# A minibinder against a GH18 domain-containing protein from Eubacteriales

Target sequence: MNLYEFFIKFTPDISIIRCVFATMGPPMAVAPLNNVRQVIEYGITQIPPEKILMGIPNYGYDWTLPFVQGESAAENISNIEAVERAARYGAEIQFDETAQSPFFEYTDEQGRQHVVWFENARSIEAKLRLINEYGLAGASIWTIMRPFPYGASEVLNSLYTVAKVE

Starting binder, 85 residues: SGNYGLLVRPDPDSKDGEKKLKISLVDEDDDNFEENAVDSQVTEEDFDEDADSQDIPMYKDGKLKAIVRINKELMDMIIRLRNIL

Backbone model:
């Protein structure tokens, strides 16, 4: 199984399966539906489905091309920023039917080529339907937080923000 | 630590005919994240679907520990997930 295709996290009572490609490439959908399905099908051979939460990434990757293994890394962006970039550069958003994931290409102001893979309502719905199809326990939605110098955390691709009370 | 997760699953204390969700805030680095999670119980009636965001208070042992502000996209996802579960 490719390390770039999923991450698994355990507790004694709940297992979270998250299928995402690393920001180290190569460029492709963040969480292609076909790969998410394969990970779930493997996971249920090892863990009862009712103990599995499906991790749902809801963000995008902006890749500058050409891709160079070991050197290239995606910029992690929100889905809202992905749509705004498509509009800014006049790019046509396309949809990969196998990955059930939206993408587009554009050329930036410096003449560099980009491909952007992200999530939208259609791609998220396709993933949520797998929960019912495989009888999974529910979903897990993760953010990536960046520490601030003053003890607060910034959420980079946030569907939500967290304000701790203390 | 730098990552939080929201776990969305059926509330195990939900009674027959109820579609209550347990939403848990967990820390990625916590090996006991389920035991140490902070929780809120929600239904669809708890959301203002016309709002751009919603605040969810998160509790442990009856004490407010965090406020999670979800955007409309996540609110819609949680509602759809409730209907699936």
């Amino acid at each position: 199984m490719n390390l770039y295709e999923f991450f698994i996290k355990f507790t004694p009572d709940i297992s979270i399966i998250r299928c995402v490609f690393a920001t180290m490439g190569p460029p492709m959908a963040v969480a292609p539906l076909n790969n998410v399905r394969q990970v779930i099908e493997y996971g249920i051979t090892q863990i009862p489905p009712e103990k599995i939460l499906m991790g749902i990434p809801n963000y995008g990757y902006d890749w500058t091309l050409p891709f160079v293994q070991g050197e290239s890394a995606a910029e992690n962006i929100s889905n809202i920023e992905a749509v705004e970039r498509a509009a800014r550069y006049g790019a046509e958003i396309q949809f990969d039917e196998t990955a059930q994931s939206p993408f587009f290409e554009y050329t930036d102001e410096q003449g560099r080529q980009h491909v952007v893979w992200f999530e939208n309502a259609r791609s998220i719905e396709a993933k949520l339907r797998l929960i019912n199809e495989y009888g999974l326990a529910g979903a897990s939605i993760w953010t990536i937080m960046r520490p601030f110098p003053y003890g607060a955390s910034e959420v980079l691709n946030s569907l939500y923000t967290v304000a701790k009370v203390e | 630590s730098g990552n939080y997760g929201l776990l969305v699953r059926p509330d195990p204390d939900s009674k027959d005919g109820e579609k209550k969700l347990k939403i848990s805030l967990v820390d990625e680095d916590d090996d006991n994240f389920e035991e140490n999670a902070v929780d809120s119980q929600v239904t669809e009636e708890d959301f203002d679907e016309d709002a751009d965001s919603q605040d969810i208070p998160m509790y442990k042992d009856g004490k407010l520990k965090a406020i999670v502000r979800i955007n409309k996209e996540l609110m819609d996802m949680i509602i759809r997930l409730r209907n699936i579960l």

The site centered on two target segments. The binder's first strand paired with target A139 to T143, and its fifth strand with target T161 to V165. Its helix lay against target I124, L128 and I141, while a loop carrying E28 and F33 reached target K9, T11 and I16. All structures and outcomes here reflect computed predictions of the interface rather than laboratory measurements.

## The strands and neighboring loops

The first mutant combined L6I, L25G and D31S in the binder and ranked far worse than the start. L6 had paired its backbone with target I141 and rested on Y160, L25 had covered target V162, and D31 had only grazed target T11. The mutant could not be placed reliably. Glycine removes a nonpolar side chain and loosens a strand, which may have contributed.

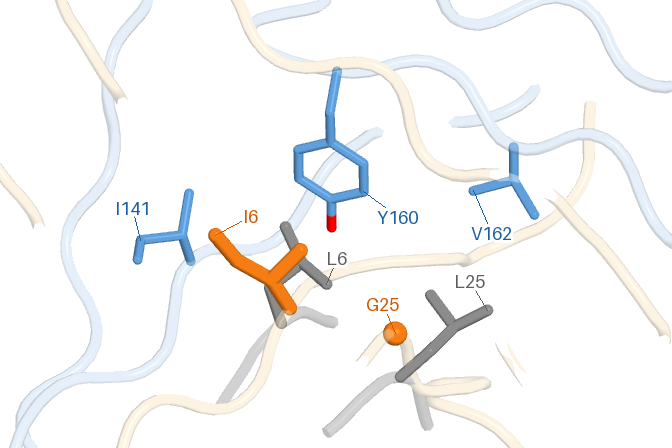
L6I and L25G overlaid on the earlier pose, with old side chains gray, new ones orange, and target I141, Y160 and V162 blue. Dashes in these pictures mark polar contacts in a single prediction; the text follows the consensus of the predictions, so the two can differ.

E34N, R69T and I70D together were predicted to weaken binding. In the fifth strand, R69 had made a backbone hydrogen bond with target T161, and I70 had leaned on target Y160; loop residue E34 had only brushed the target. No dependable pose emerged, possibly because aspartate put a charge at a nonpolar contact.

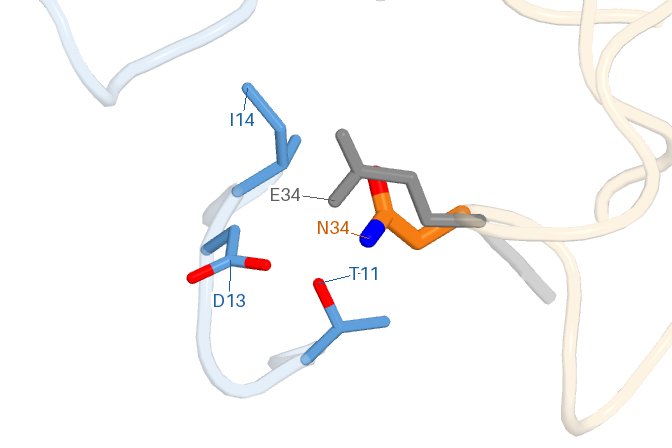
E34N overlaid on the earlier pose, near target T11, D13 and I14.

The calculation disfavored L6I, L7F and R69E relative to the start. L7 had fitted against target L53 and S140, while L6 and R69 had supplied backbone pairing. The new placement was uncertain. Branching near the backbone at position 6 or a ring at position 7 may have crowded the first strand.

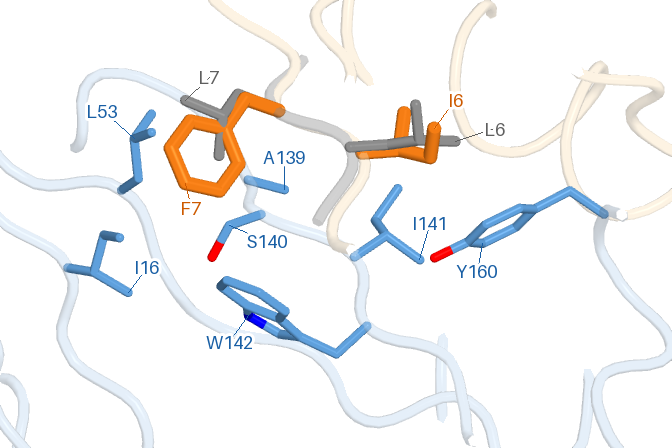
L7F and L6I with target I16, L53, S140 and I141.

With D30Q, K65I and N71M, predicted affinity fell sharply. K65 and N71 had paired with the backbones of target V165 and L159, respectively, and D30 had no stable partner. Both new fifth-strand residues could in principle keep those bonds, and without a credible pose the cause remained unclear.

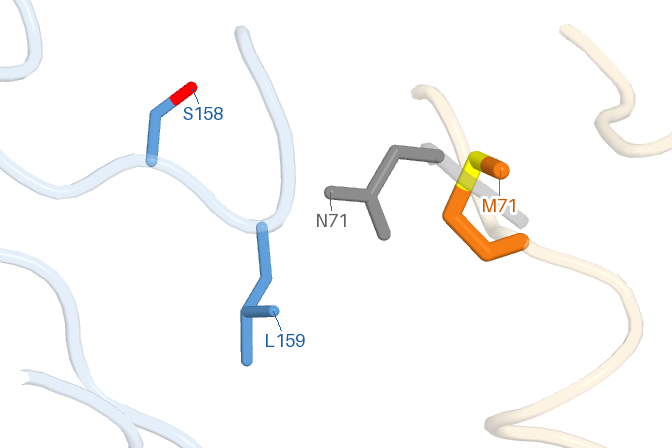
N71M overlaid on the earlier pose, beside target S158 and L159.

A mutant carrying N3H, G5E and L64K ranked better and became the best design so far. Where G5 had scarcely reached the target, E5 formed salt bridges with target K9 and R18 and a hydrogen bond to S140. H3 settled against target W142 and I144, replacing the glancing contacts of N3, while K64 kept the leucine's contact with target V165. Placing a carboxylate beside basic residues plausibly helped, although no mutation was tested alone.

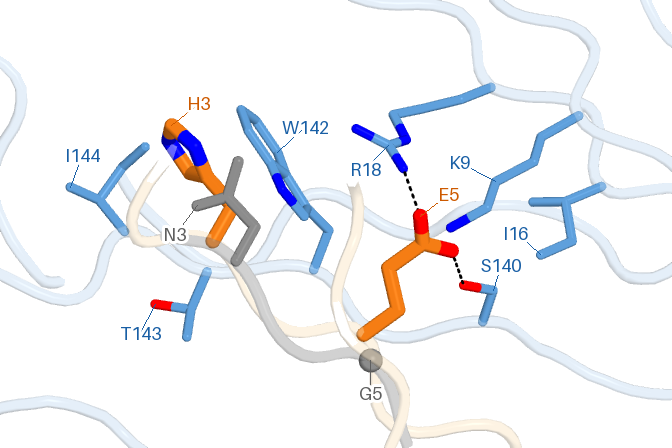
G5E and N3H with target K9, R18, S140, W142 and I144.

## The binder's N-terminus and first strand

Adding G2D and S40A was predicted to strengthen binding, and both were carried forward. G2 had skimmed target M145, whereas D2 lay against target P147. Position 40 made no lasting target contact in either form. Elsewhere, binder R80 gained packing against target E125 and L128, and binder I70 lost its contact with target Y160, so the benefit may have been indirect.

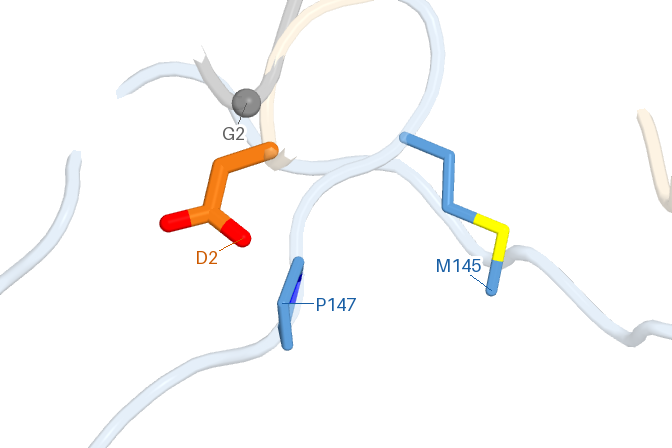
G2D beside target M145 and P147.

L6Y, V8M and V68R produced what was expected to be a much weaker binder. L6 and V8 had paired with target I141 and A139, while V68 had lightly touched target T161. No convincing arrangement was found. Larger side chains may have kept the first strand too far away for backbone hydrogen bonding.

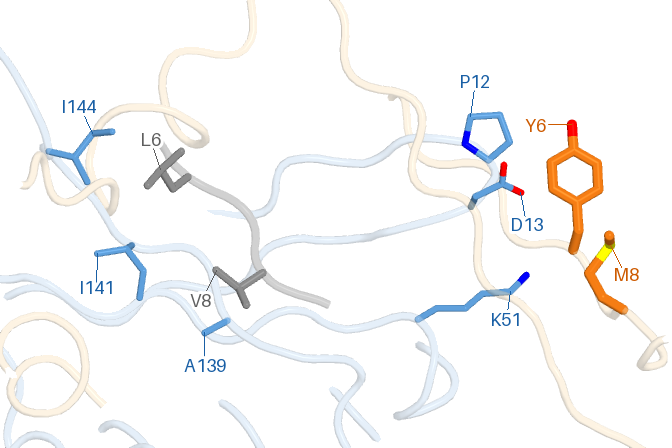
L6Y and V8M overlaid on the earlier pose, with target A139, I141 and I144.

Predicted affinity rose greatly with D2G, D31E and R82Q, making this the best design so far. Restoring glycine gave up the packing against target P147. E31, like D31, only grazed target F10 and T11, and position 82 still had no steady partner. Binder H3, however, now lay against target W142 and T143 and hydrogen-bonded to T143. A flexible G2 may have let its neighbor settle, but the mutated residues' own contacts did not explain so large a gain.

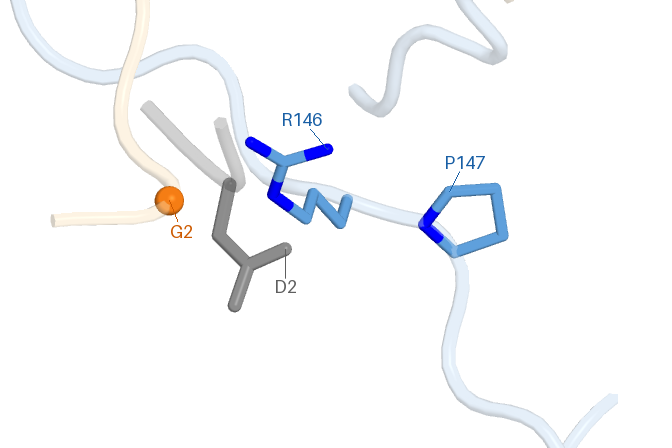
D2G near target R146 and P147.

## The helix and the acidic loop

E31D, M77Y and L81I were strongly disfavored by the calculation. In the helix, M77 had nestled among target I56, I124, L128 and I141, but tyrosine retained only I124. I81 kept target L128 and lost A139, and D31 lost the loop's faint touch at that position. Binder H3 also let go of target W142 and T143. A flexible methionine probably suited this aliphatic patch better than a rigid ring with a polar tip.

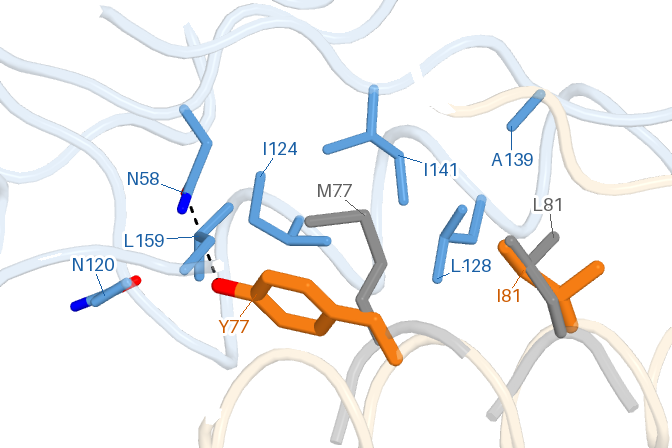
M77Y and L81I with target I124, L128, A139 and I141.

The combination of L25N, E28I and D30S ranked far below the best design so far. L25 had contacted target I144 and A163, E28 had hydrogen-bonded to target K9 and W142, and D30 had been marginal. The complex could not be modelled with confidence. Asparagine offers less nonpolar surface than leucine, and an isoleucine side chain cannot hydrogen-bond, so either change could have mattered.

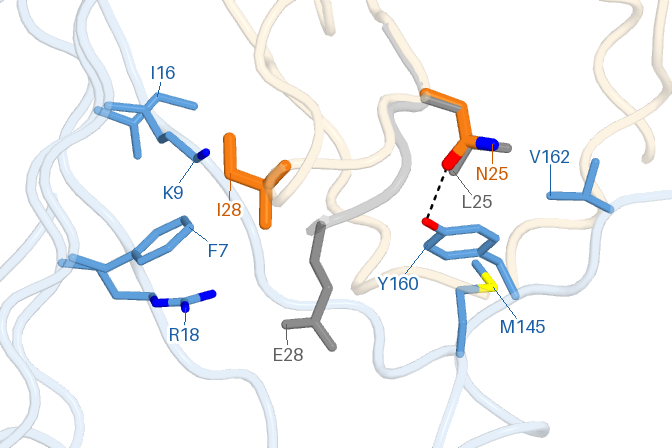
E28I and L25N with target K9, R18, Y160 and V162.

## The first strand and its approach

H3N with E5P was predicted to weaken binding greatly. N3 lost the histidine's hold on target W142, T143 and M145. P5 made only slight contacts, forfeiting the salt bridge to target K9 and the hydrogen bond to S140. Between them, binder Y4 lost its backbone bond to target I144. Proline's constrained backbone may also have distorted the strand.

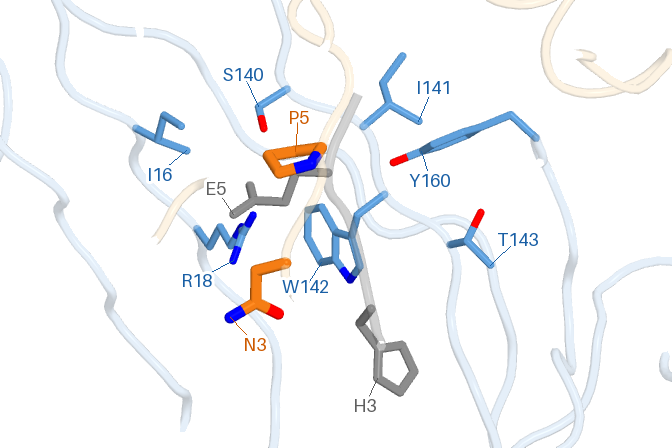
E5P and H3N with target R18, S140, W142 and T143.

Returning to the starting residues with H3N and E5G also ranked far worse than the best design so far. N3 rested only on target I144, G5 could not replace the glutamate's polar bonds, and Y4 again lost its pairing with target I144. A large loss therefore did not require proline, suggesting that H3, E5 or both contributed through their side chains.

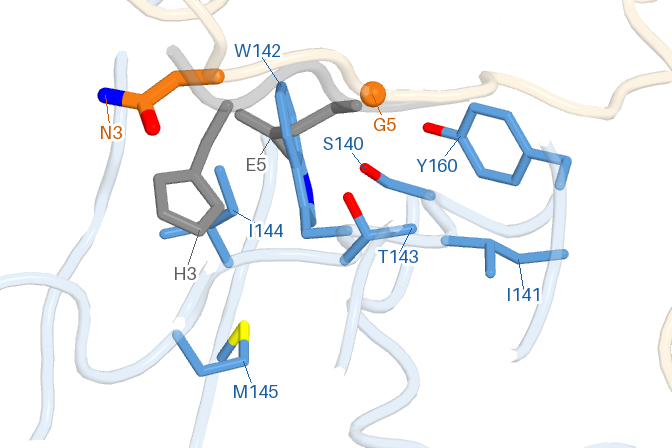
E5G and H3N with target S140, W142, T143 and I144.

For L6K, I70V and I84L, predicted affinity dropped steeply. L6 had paired with target I141 and packed against I144, I70 had just reached target T161, and I84 had met target L128 and N132. The mutant's position was unresolved. Lysine in a nonpolar setting was the likeliest cause, since the other mutations were conservative.

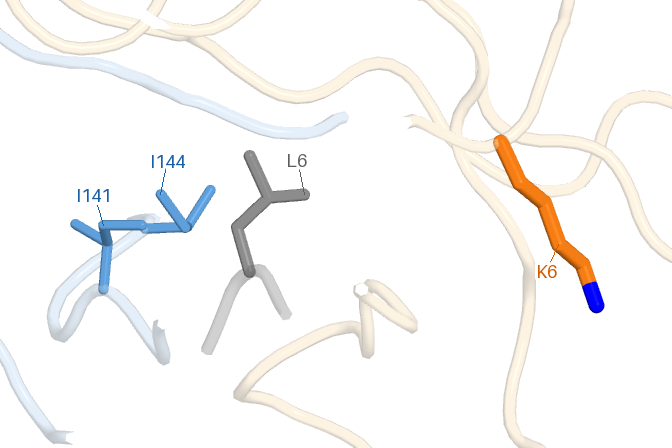
L6K overlaid on the earlier pose, beside target I141 and I144.

## The second strand and the following loop

The mutant with L25I, D27N and D30S was expected to bind much more weakly. Residue 25 moved from target I144 and A163 to Y160 and V162, N27 lost the backbone hydrogen bond that D27 had made with target K9, and residue 30 stayed peripheral. Binder H3 and Y4 also lost their bonds to target T143 and I144. These modest substitutions appeared to shift how the binder sat.

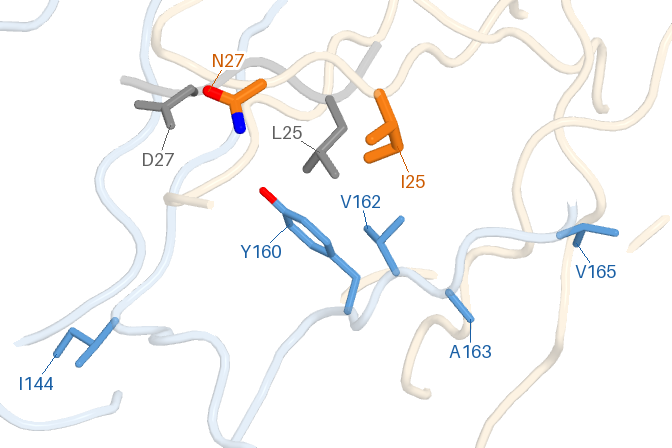
L25I and D27N with target I144, Y160, V162 and A163.

H3N paired with F33W ranked far worse as well. F33 had spread across target K9, F10, T11, I14 and I16, and the larger tryptophan lost F10 and I16. N3 exchanged the histidine's contacts for a hydrogen bond to the backbone of target M145. Because H3N had accompanied other large losses, the tryptophan's share was uncertain.

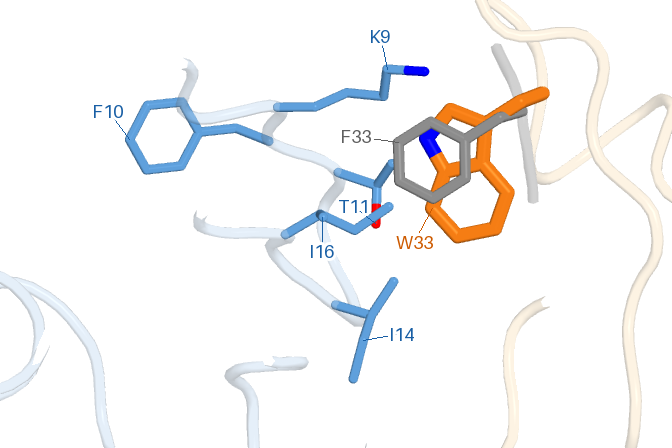
F33W with target K9, F10, T11, I14 and I16.

## The whole interface

The best design overall: SGHYELLVRPDPDSKDGEKKLKISLVDEDDENFEENAVDAQVTEEDFDEDADSQDIPMYKDGKKKAIVRINKELMDMIIRLQNIL

It carried N3H, G5E, D31E, S40A, L64K and R82Q, ranked far better than the start, and had a confidently predicted interface. Its fifth strand had shifted by one residue to pair with target V162, K164 and E166, and Y4 paired with target I144 instead of T143.

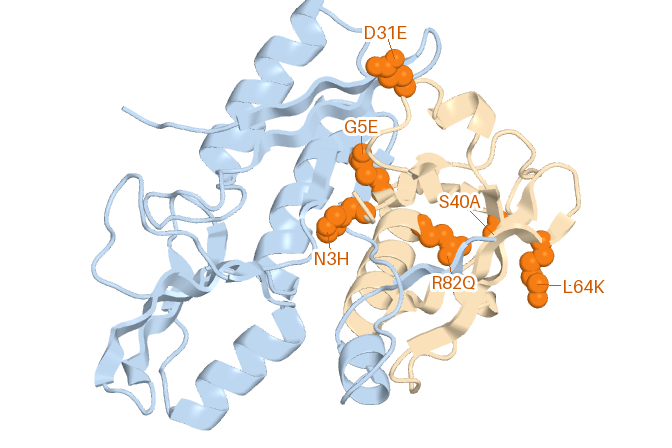
The final complex, with the target pale blue, the binder pale orange and side chains that differ from the start as orange spheres.

The predictions favored backbone pairing through binder positions 4, 6 and 8 and through 65, 67 and 69. Around that frame they favored histidine at 3 against target W142 and T143, glutamate at 5 near target K9 and S140, and leucines at 6, 7 and 25 against nonpolar surfaces. Binder D27 and E28 supplied hydrogen bonds, and F33 covered the target's K9 to I16 stretch. In the helix, the preferred design set nonaromatic, hydrophobic M77, L81 and I84 around target L128, with basic R80 opposite target E125.

The calculations disfavored mutants that replaced H3, L6 or L25, removed the carboxylate at 5, 27, 28 or 30, charged position 70, or put larger rings at 33 or 77. Every mutation came with others, so these preferences were firmer for the combinations than for any single residue.